# Reading a minibinder interface on an Hsp90 activator homologue

The surface covered by the binder combined aromatic side chains on helices, a stretch of strands, and loops rich in acidic residues. It belonged to the Activator of Hsp90 ATPase homologue 1/2-like C-terminal domain-containing protein from Christiangramia. The binder was a 63-residue, three-helix miniprotein.

Target sequence: MKKVHYEIEINCSKEEVFSIMLDKEHYREWTAEFNPTSHYEGSWEEGSKILFLGETEDGNKGGMYSLIEKLEPNKFISIKHLGMLEKGKETSFDNDLYENYYLENTSGSALLKVEIDTEDDWIEYFDNTWPKALQKLKEVCEKKC

Starting binder sequence: MRRFRSPEEEREYRRKLRENREQILKVYRKLKKRHGGDEEEVLRLLRKYAKLAVSAFIDFLER

Computed backbone of the complex, before any changes:
């Protein structure tokens, strides 16, 4: 188990970044770097179950089912990924995987940090993809704030 | 079913799908090498760390 970290400074308040990042339409936009059909179903409430989803060209759906383990508005989100969702069936992971978001104000901007549990074989993929997604998030935010 | 507002939007969508699949295939090959070709373990690990790439992984398996 390894942790990878990414960060980006966004010229908006942390409140604006938090709101835009989690908005359903904007979420699809900035996460499209991972999958152009990336989206979620559920709510951003501490203790809630949430589904992170994508679609094949044939219209089949798959994703992850997860728990919002902790949420501090405009500041911190801890997502515990519980398992895979394939054609309506949930298959649990054999250990917890966390995806954490940290937001703080810096001199009139926001600093967003992302911390993700992974393995060595996935690091190159994350290094190639997460910075692009975060750059897109920055662009989406700065057009709206 | 996908509907696109322009041919350019469709090309970008399909480019992202191809890029995502190619990167997942790179991971798959690394896992196969690391785990001595144990396909069951490779697929288990691929599913576990796919994250937002899940749909491309599922599409890969169905081919």

All structures were predicted, and all binding changes were computed from them rather than measured. Each variant was made from the incumbent, the best design so far, and compared with it. Mutations always refer to the binder.

## Helix 2 and its neighbours

Leu45 to Pro, Leu52 to Lys and Asp59 to Asn together greatly reduced predicted binding. Binder Leu52 had rested against target Thr31 and Phe34, Asp59 against target Thr56, and Leu45 had grazed target Trp122. The variant could not be placed reliably, so its contacts were unknown. Proline may have disrupted helix 2, but no single mutation could be blamed.

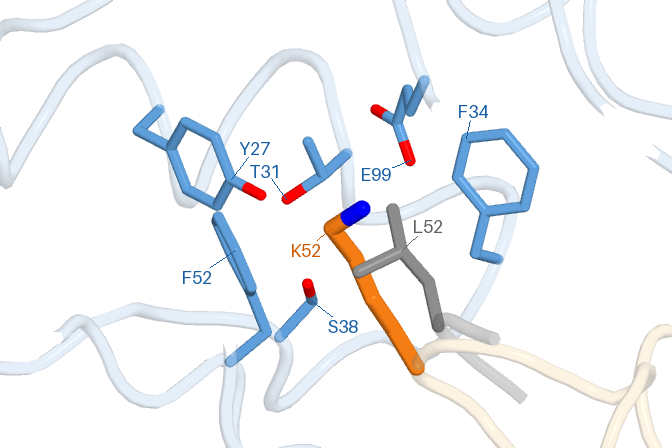
Leu52 to Lys near target Thr31, Phe34 and Phe52, with the old side chain gray, the new one orange and target residues blue. The close-ups each come from a single predicted structure, whose polar contacts are dashed; a bond that most other predictions lack is treated as absent in the text.

A variant combining Arg2 to His, Tyr49 to Gly and Val54 to Leu came out behind in the prediction. Binder Tyr49 had lain against target Leu97, Thr118, Glu119 and Trp122 and hydrogen-bonded to Glu119; glycine left only glancing contacts. The binder also lost Arg2's salt bridge to target Glu55, and Leu54 scarcely reached target Met84. Any of these losses could have mattered.

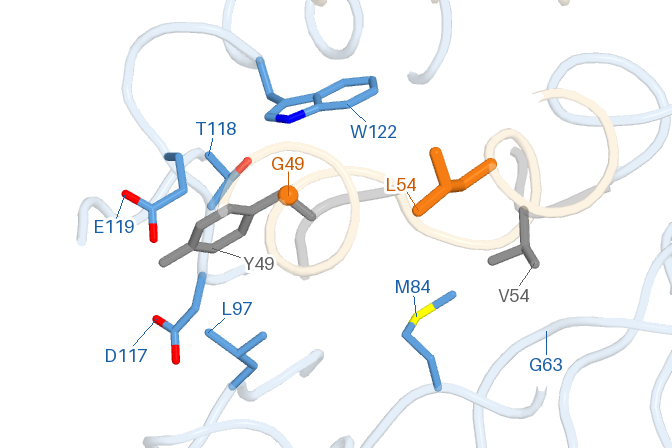
Tyr49 to Gly and Val54 to Leu, with target Met84, Leu97, Glu119 and Trp122.

With Lys16 to Phe, Arg34 to Met and Arg47 to Tyr, the binder was predicted to bind much more weakly. The original side chains had supplied packing on target Pro36 and salt bridges to target Asp121 and Glu86, respectively. No trustworthy arrangement of the complex emerged. Removing three positive charges at once may have suited this acidic surface poorly.

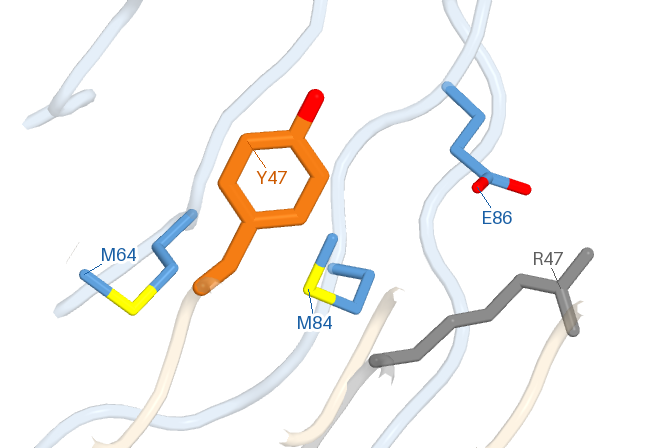
Arg47 to Tyr near target Met64, Met84 and Glu86, with the variant laid onto the earlier design's pose.

## Helix 3, the preceding loop and nearby packing

Ala56 to Val improved predicted binding, and this variant became the incumbent. Both side chains only brushed target Asn35, so direct contact did not explain the gain. Nearby, the backbone of binder Leu52 acquired a hydrogen bond to that asparagine, suggesting a small adjustment of the loop.

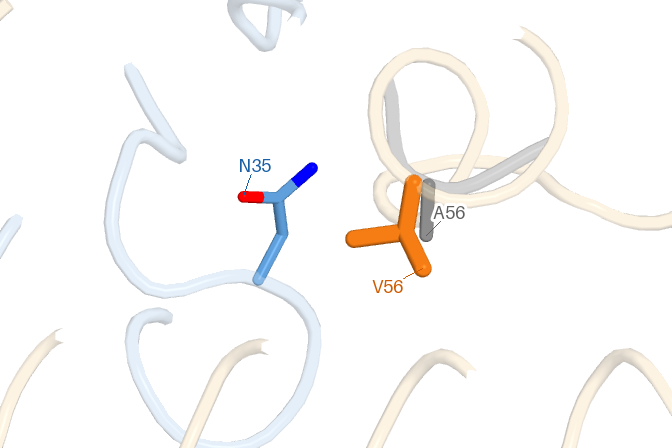
Ala56 to Val beside target Asn35.

Predicted binding fell sharply with Ile24 to Met, Arg47 to Val and Asp59 to Lys. Binder Met24 kept the contacts with target Trp122 and Tyr125. Val47 gave up the salt bridge to target Glu86 while reaching Phe93, and Lys59 paired with target Asp58. The binder's loop lost its new hydrogen bond and Lys51's packing on target Met64. These losses may have outweighed the gains: a new salt bridge did not guarantee a better prediction.

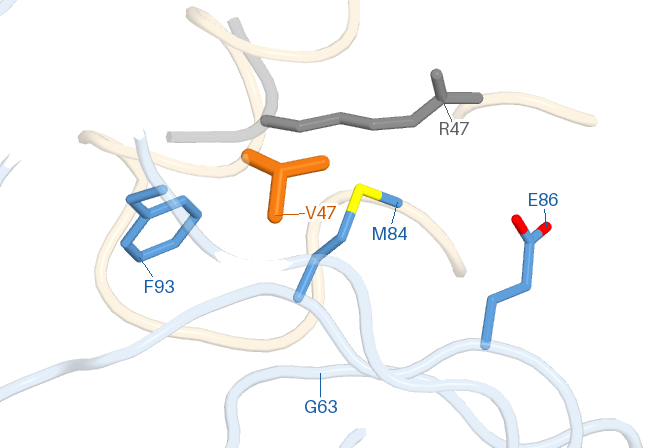
Arg47 to Val among target Gly63, Met84, Glu86 and Phe93.

Met1 to Glu, Lys48 to Phe and Ala50 to Leu put the next variant far behind in the prediction. Binder Met1 had made no steady contact, but Lys48 had bonded to target Asp94 and Asn95, and Ala50 had sat against target Trp122. Lost polar bonds or crowding by leucine were plausible causes, though there was no dependable model in which to check them.

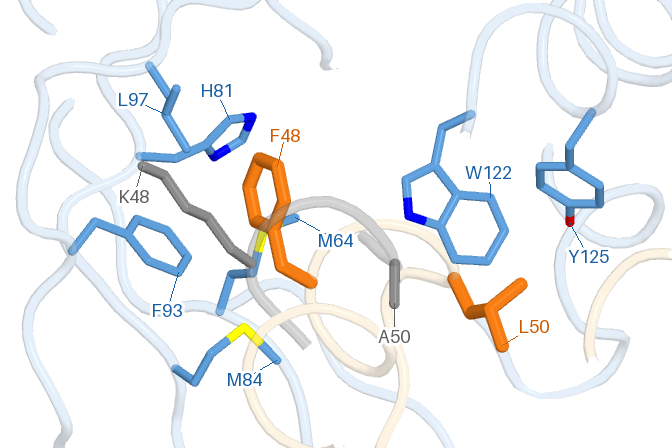
Lys48 to Phe and Ala50 to Leu, with target Phe93, Leu97, Trp122 and Tyr125.

Leu52 to Asp, alone, greatly reduced predicted binding. Leucine had nestled against target Thr31, Phe34 and Phe52, with its backbone bonded to Asn35. Aspartate merely skimmed target Phe34 and Met64. In this incumbent, the mutation apparently sacrificed nonpolar packing without finding polar partners for the carboxylate.

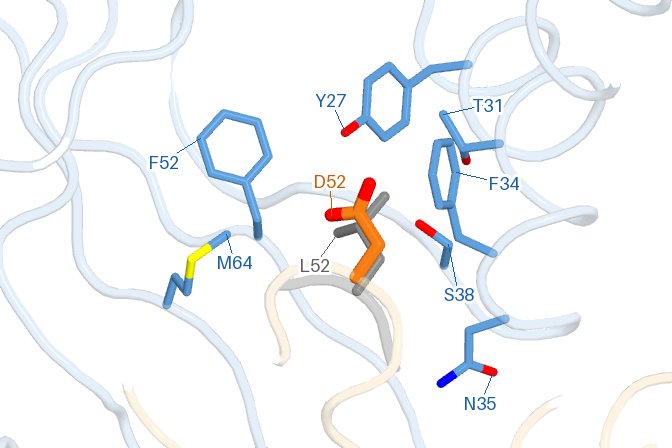
Leu52 to Asp near target Thr31, Phe34, Asn35, Phe52 and Met64.

## Helices 1 and 2 along the aromatic and acidic surface

The combination of Met1 to Lys, Ile24 to Leu and Leu45 to Asn was predicted to bind more tightly, and all three mutations joined the incumbent. Where binder Leu45 had hardly met the target, Asn45 hydrogen-bonded to target Glu119 and Trp122. Leu24 stayed against that tryptophan, and Lys1 lightly touched target Glu57 and Asp58. An amide can both donate and accept hydrogen bonds, making Asn45 an attractive explanation, although this variant did not isolate it.

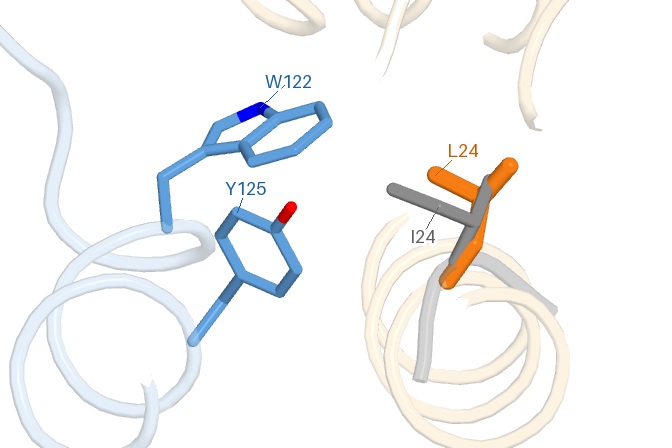
Ile24 to Leu beside target Trp122 and Tyr125.

Asn45 to Glu came out far behind in the prediction. Both hydrogen bonds disappeared, as did binder Lys48's salt bridge to target Asp94. A carboxylate cannot replace the amide as a donor and would probably repel target Glu119. This single mutation supported a real role for the asparagine in the model.

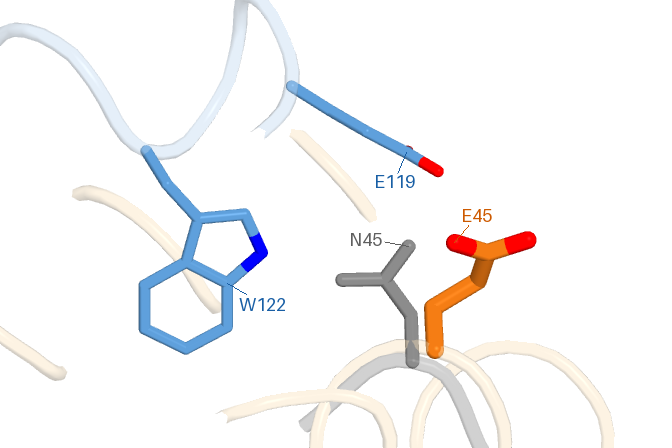
Asn45 to Glu with target Glu119 and Trp122.

Leu17 to Lys left predicted binding essentially unchanged and was not kept. Lysine preserved the packing on target Glu57 and added a salt bridge to it, but binder Arg21 lost its own bridge to the same glutamate. One charge pair seemed simply to have replaced another.

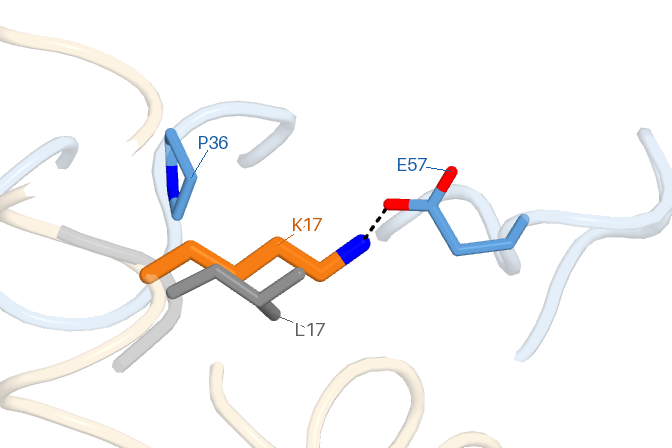
Leu17 to Lys near target Pro36 and Glu57.

Changing Lys48 to Tyr reduced predicted binding. The ring still lay against target Phe93 and Leu97, and the residue hydrogen-bonded to the backbone of target Asn95, but the salt bridge to Asp94 was gone. Lysine probably fitted better because it offered both a nonpolar stem and a charged tip.

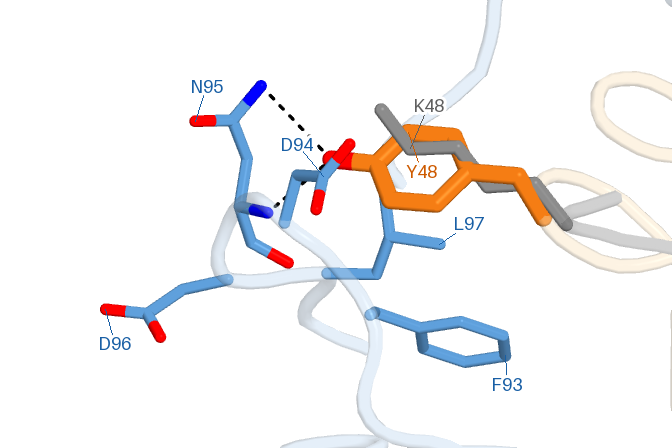
Lys48 to Tyr among target Phe93, Asp94, Asn95 and Leu97.

The Tyr49 to Leu variant was predicted to bind far more weakly. Leucine retained contact with target Thr118, Glu119 and Trp122 but lost Leu97 and the hydrogen bond to Glu119. Hydrophobicity alone seemed insufficient without tyrosine's reach and hydroxyl group.

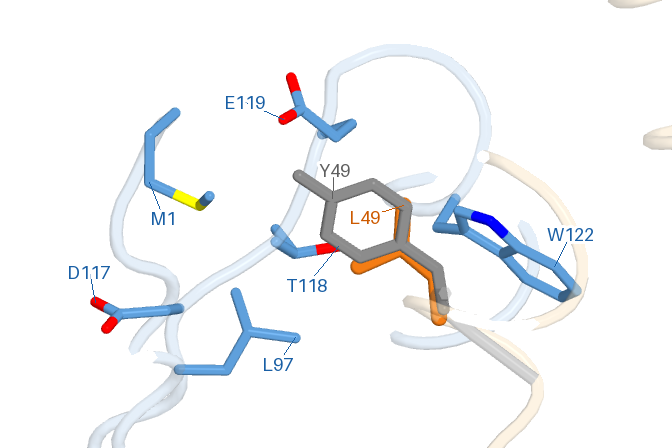
Tyr49 to Leu with target Leu97, Thr118, Glu119 and Trp122.

## Around the junction of helices 2 and 3

Phe57 to Ile lowered predicted binding. Neither side chain made steady contact with the target, yet binder Arg44 lost its salt bridge to target Asp94, and binder Leu52 its backbone bond to target Asn35. The effect was presumably indirect, perhaps through the binder's own packing.

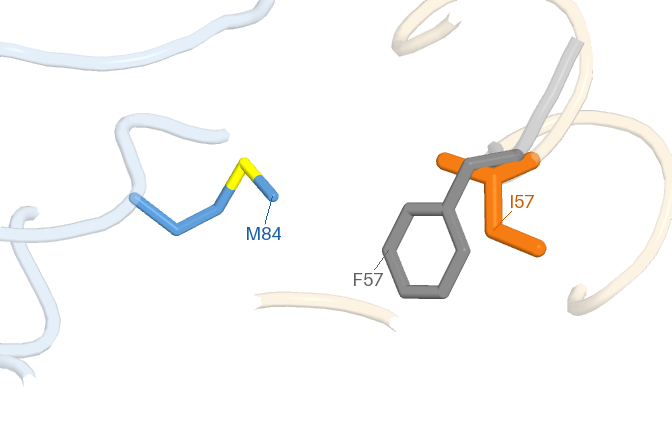
Phe57 to Ile, shown with target Met84.

For Tyr49 to Arg, predicted binding was greatly reduced. Arginine formed a salt bridge with target Glu119 and still met Trp122, but no longer covered Leu97 or Thr118. Neighbouring binder Lys48 also lost contacts with target Phe93, Asn95 and Leu97. Complementary charge apparently could not make up for the ring's fit.

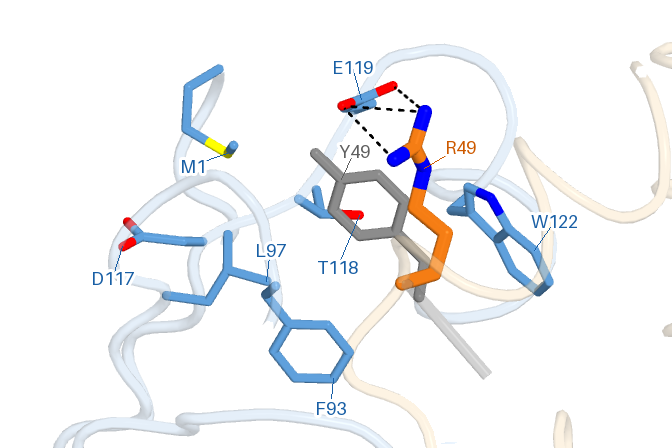
Tyr49 to Arg near target Phe93, Leu97, Glu119 and Trp122.

Leu52 to Asp, now made in the incumbent carrying Lys1, Leu24 and Asn45, came out ahead in the prediction and was kept. Aspartate gave up leucine's packing on target Phe34 but preserved the backbone bond to Asn35. It also hydrogen-bonded to target Ser38, packed against Ser38 and Leu53, and paired backbone to backbone with target Gly54. The same mutation had earlier been strongly unfavorable. The intervening mutations may have seated the loop where aspartate could find partners, illustrating how an outcome can depend on the surrounding sequence.

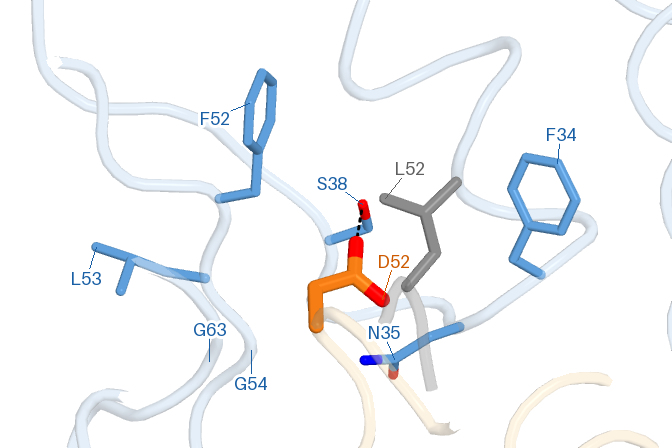
Leu52 to Asp among target Phe34, Asn35, Ser38, Leu53 and Gly54.

Arg47 to Tyr with Ser55 to Pro improved predicted binding, and both were retained. Binder Tyr47 exchanged the salt bridge to target Glu86 for packing on Gly63 and Phe93, while keeping Met84. Pro55 touched target Gly62 as serine had, and may have stiffened the start of helix 3. Their contributions could not be separated, but tyrosine's earlier appearance in a losing combination had clearly not ruled it out.

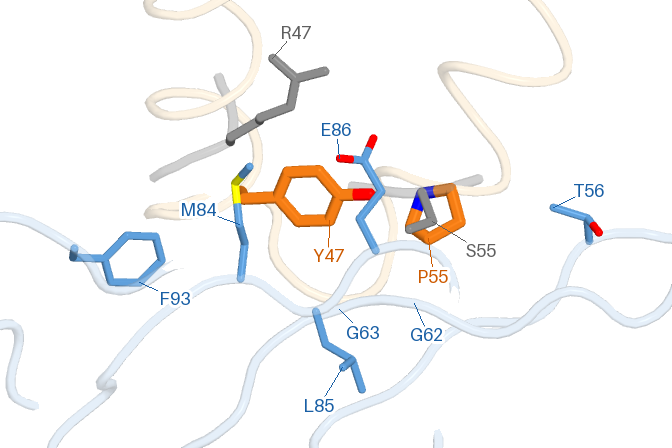
Arg47 to Tyr and Ser55 to Pro, with target Gly62, Gly63, Met84, Glu86 and Phe93.

## The interface as a whole

That variant was the best overall and was predicted to bind far more tightly than the start. It carried Met1 to Lys, Ile24 to Leu, Leu45 to Asn, Arg47 to Tyr, Leu52 to Asp, Ser55 to Pro and Ala56 to Val.

Final binder sequence: KRRFRSPEEEREYRRKLRENREQLLKVYRKLKKRHGGDEEEVLRNLYKYAKDAVPVFIDFLER

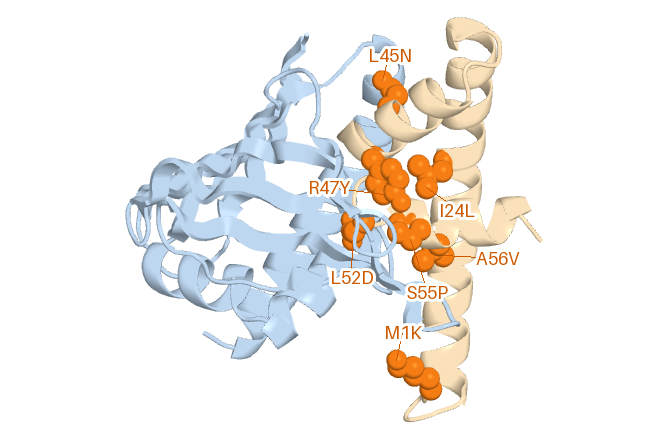
The whole final complex, with the target pale blue, the binder pale orange and side chains that differ from the start as orange spheres.

The predictions favored a binder anchored through helix 2: an amide at position 45 for target Glu119 and Trp122, lysine at 48 for target Asp94 and its nonpolar neighbours, and tyrosine at 49 spanning target Leu97, Glu119 and Trp122. In the best design, nonpolar binder residues 24, 27, 31, 46 and 50 surrounded that tryptophan, while Arg14, Lys16, Lys30, Arg34 and Lys51 paired with target acids. Binder Val56 was favored, as were Tyr47 and Pro55 together, and Asp52 only where it found hydrogen-bond partners.

The predictions argued against glutamate at binder position 45, tyrosine at 48, leucine or arginine at 49, and isoleucine at 57, and more generally against gaining a salt bridge at the expense of established packing and hydrogen bonds.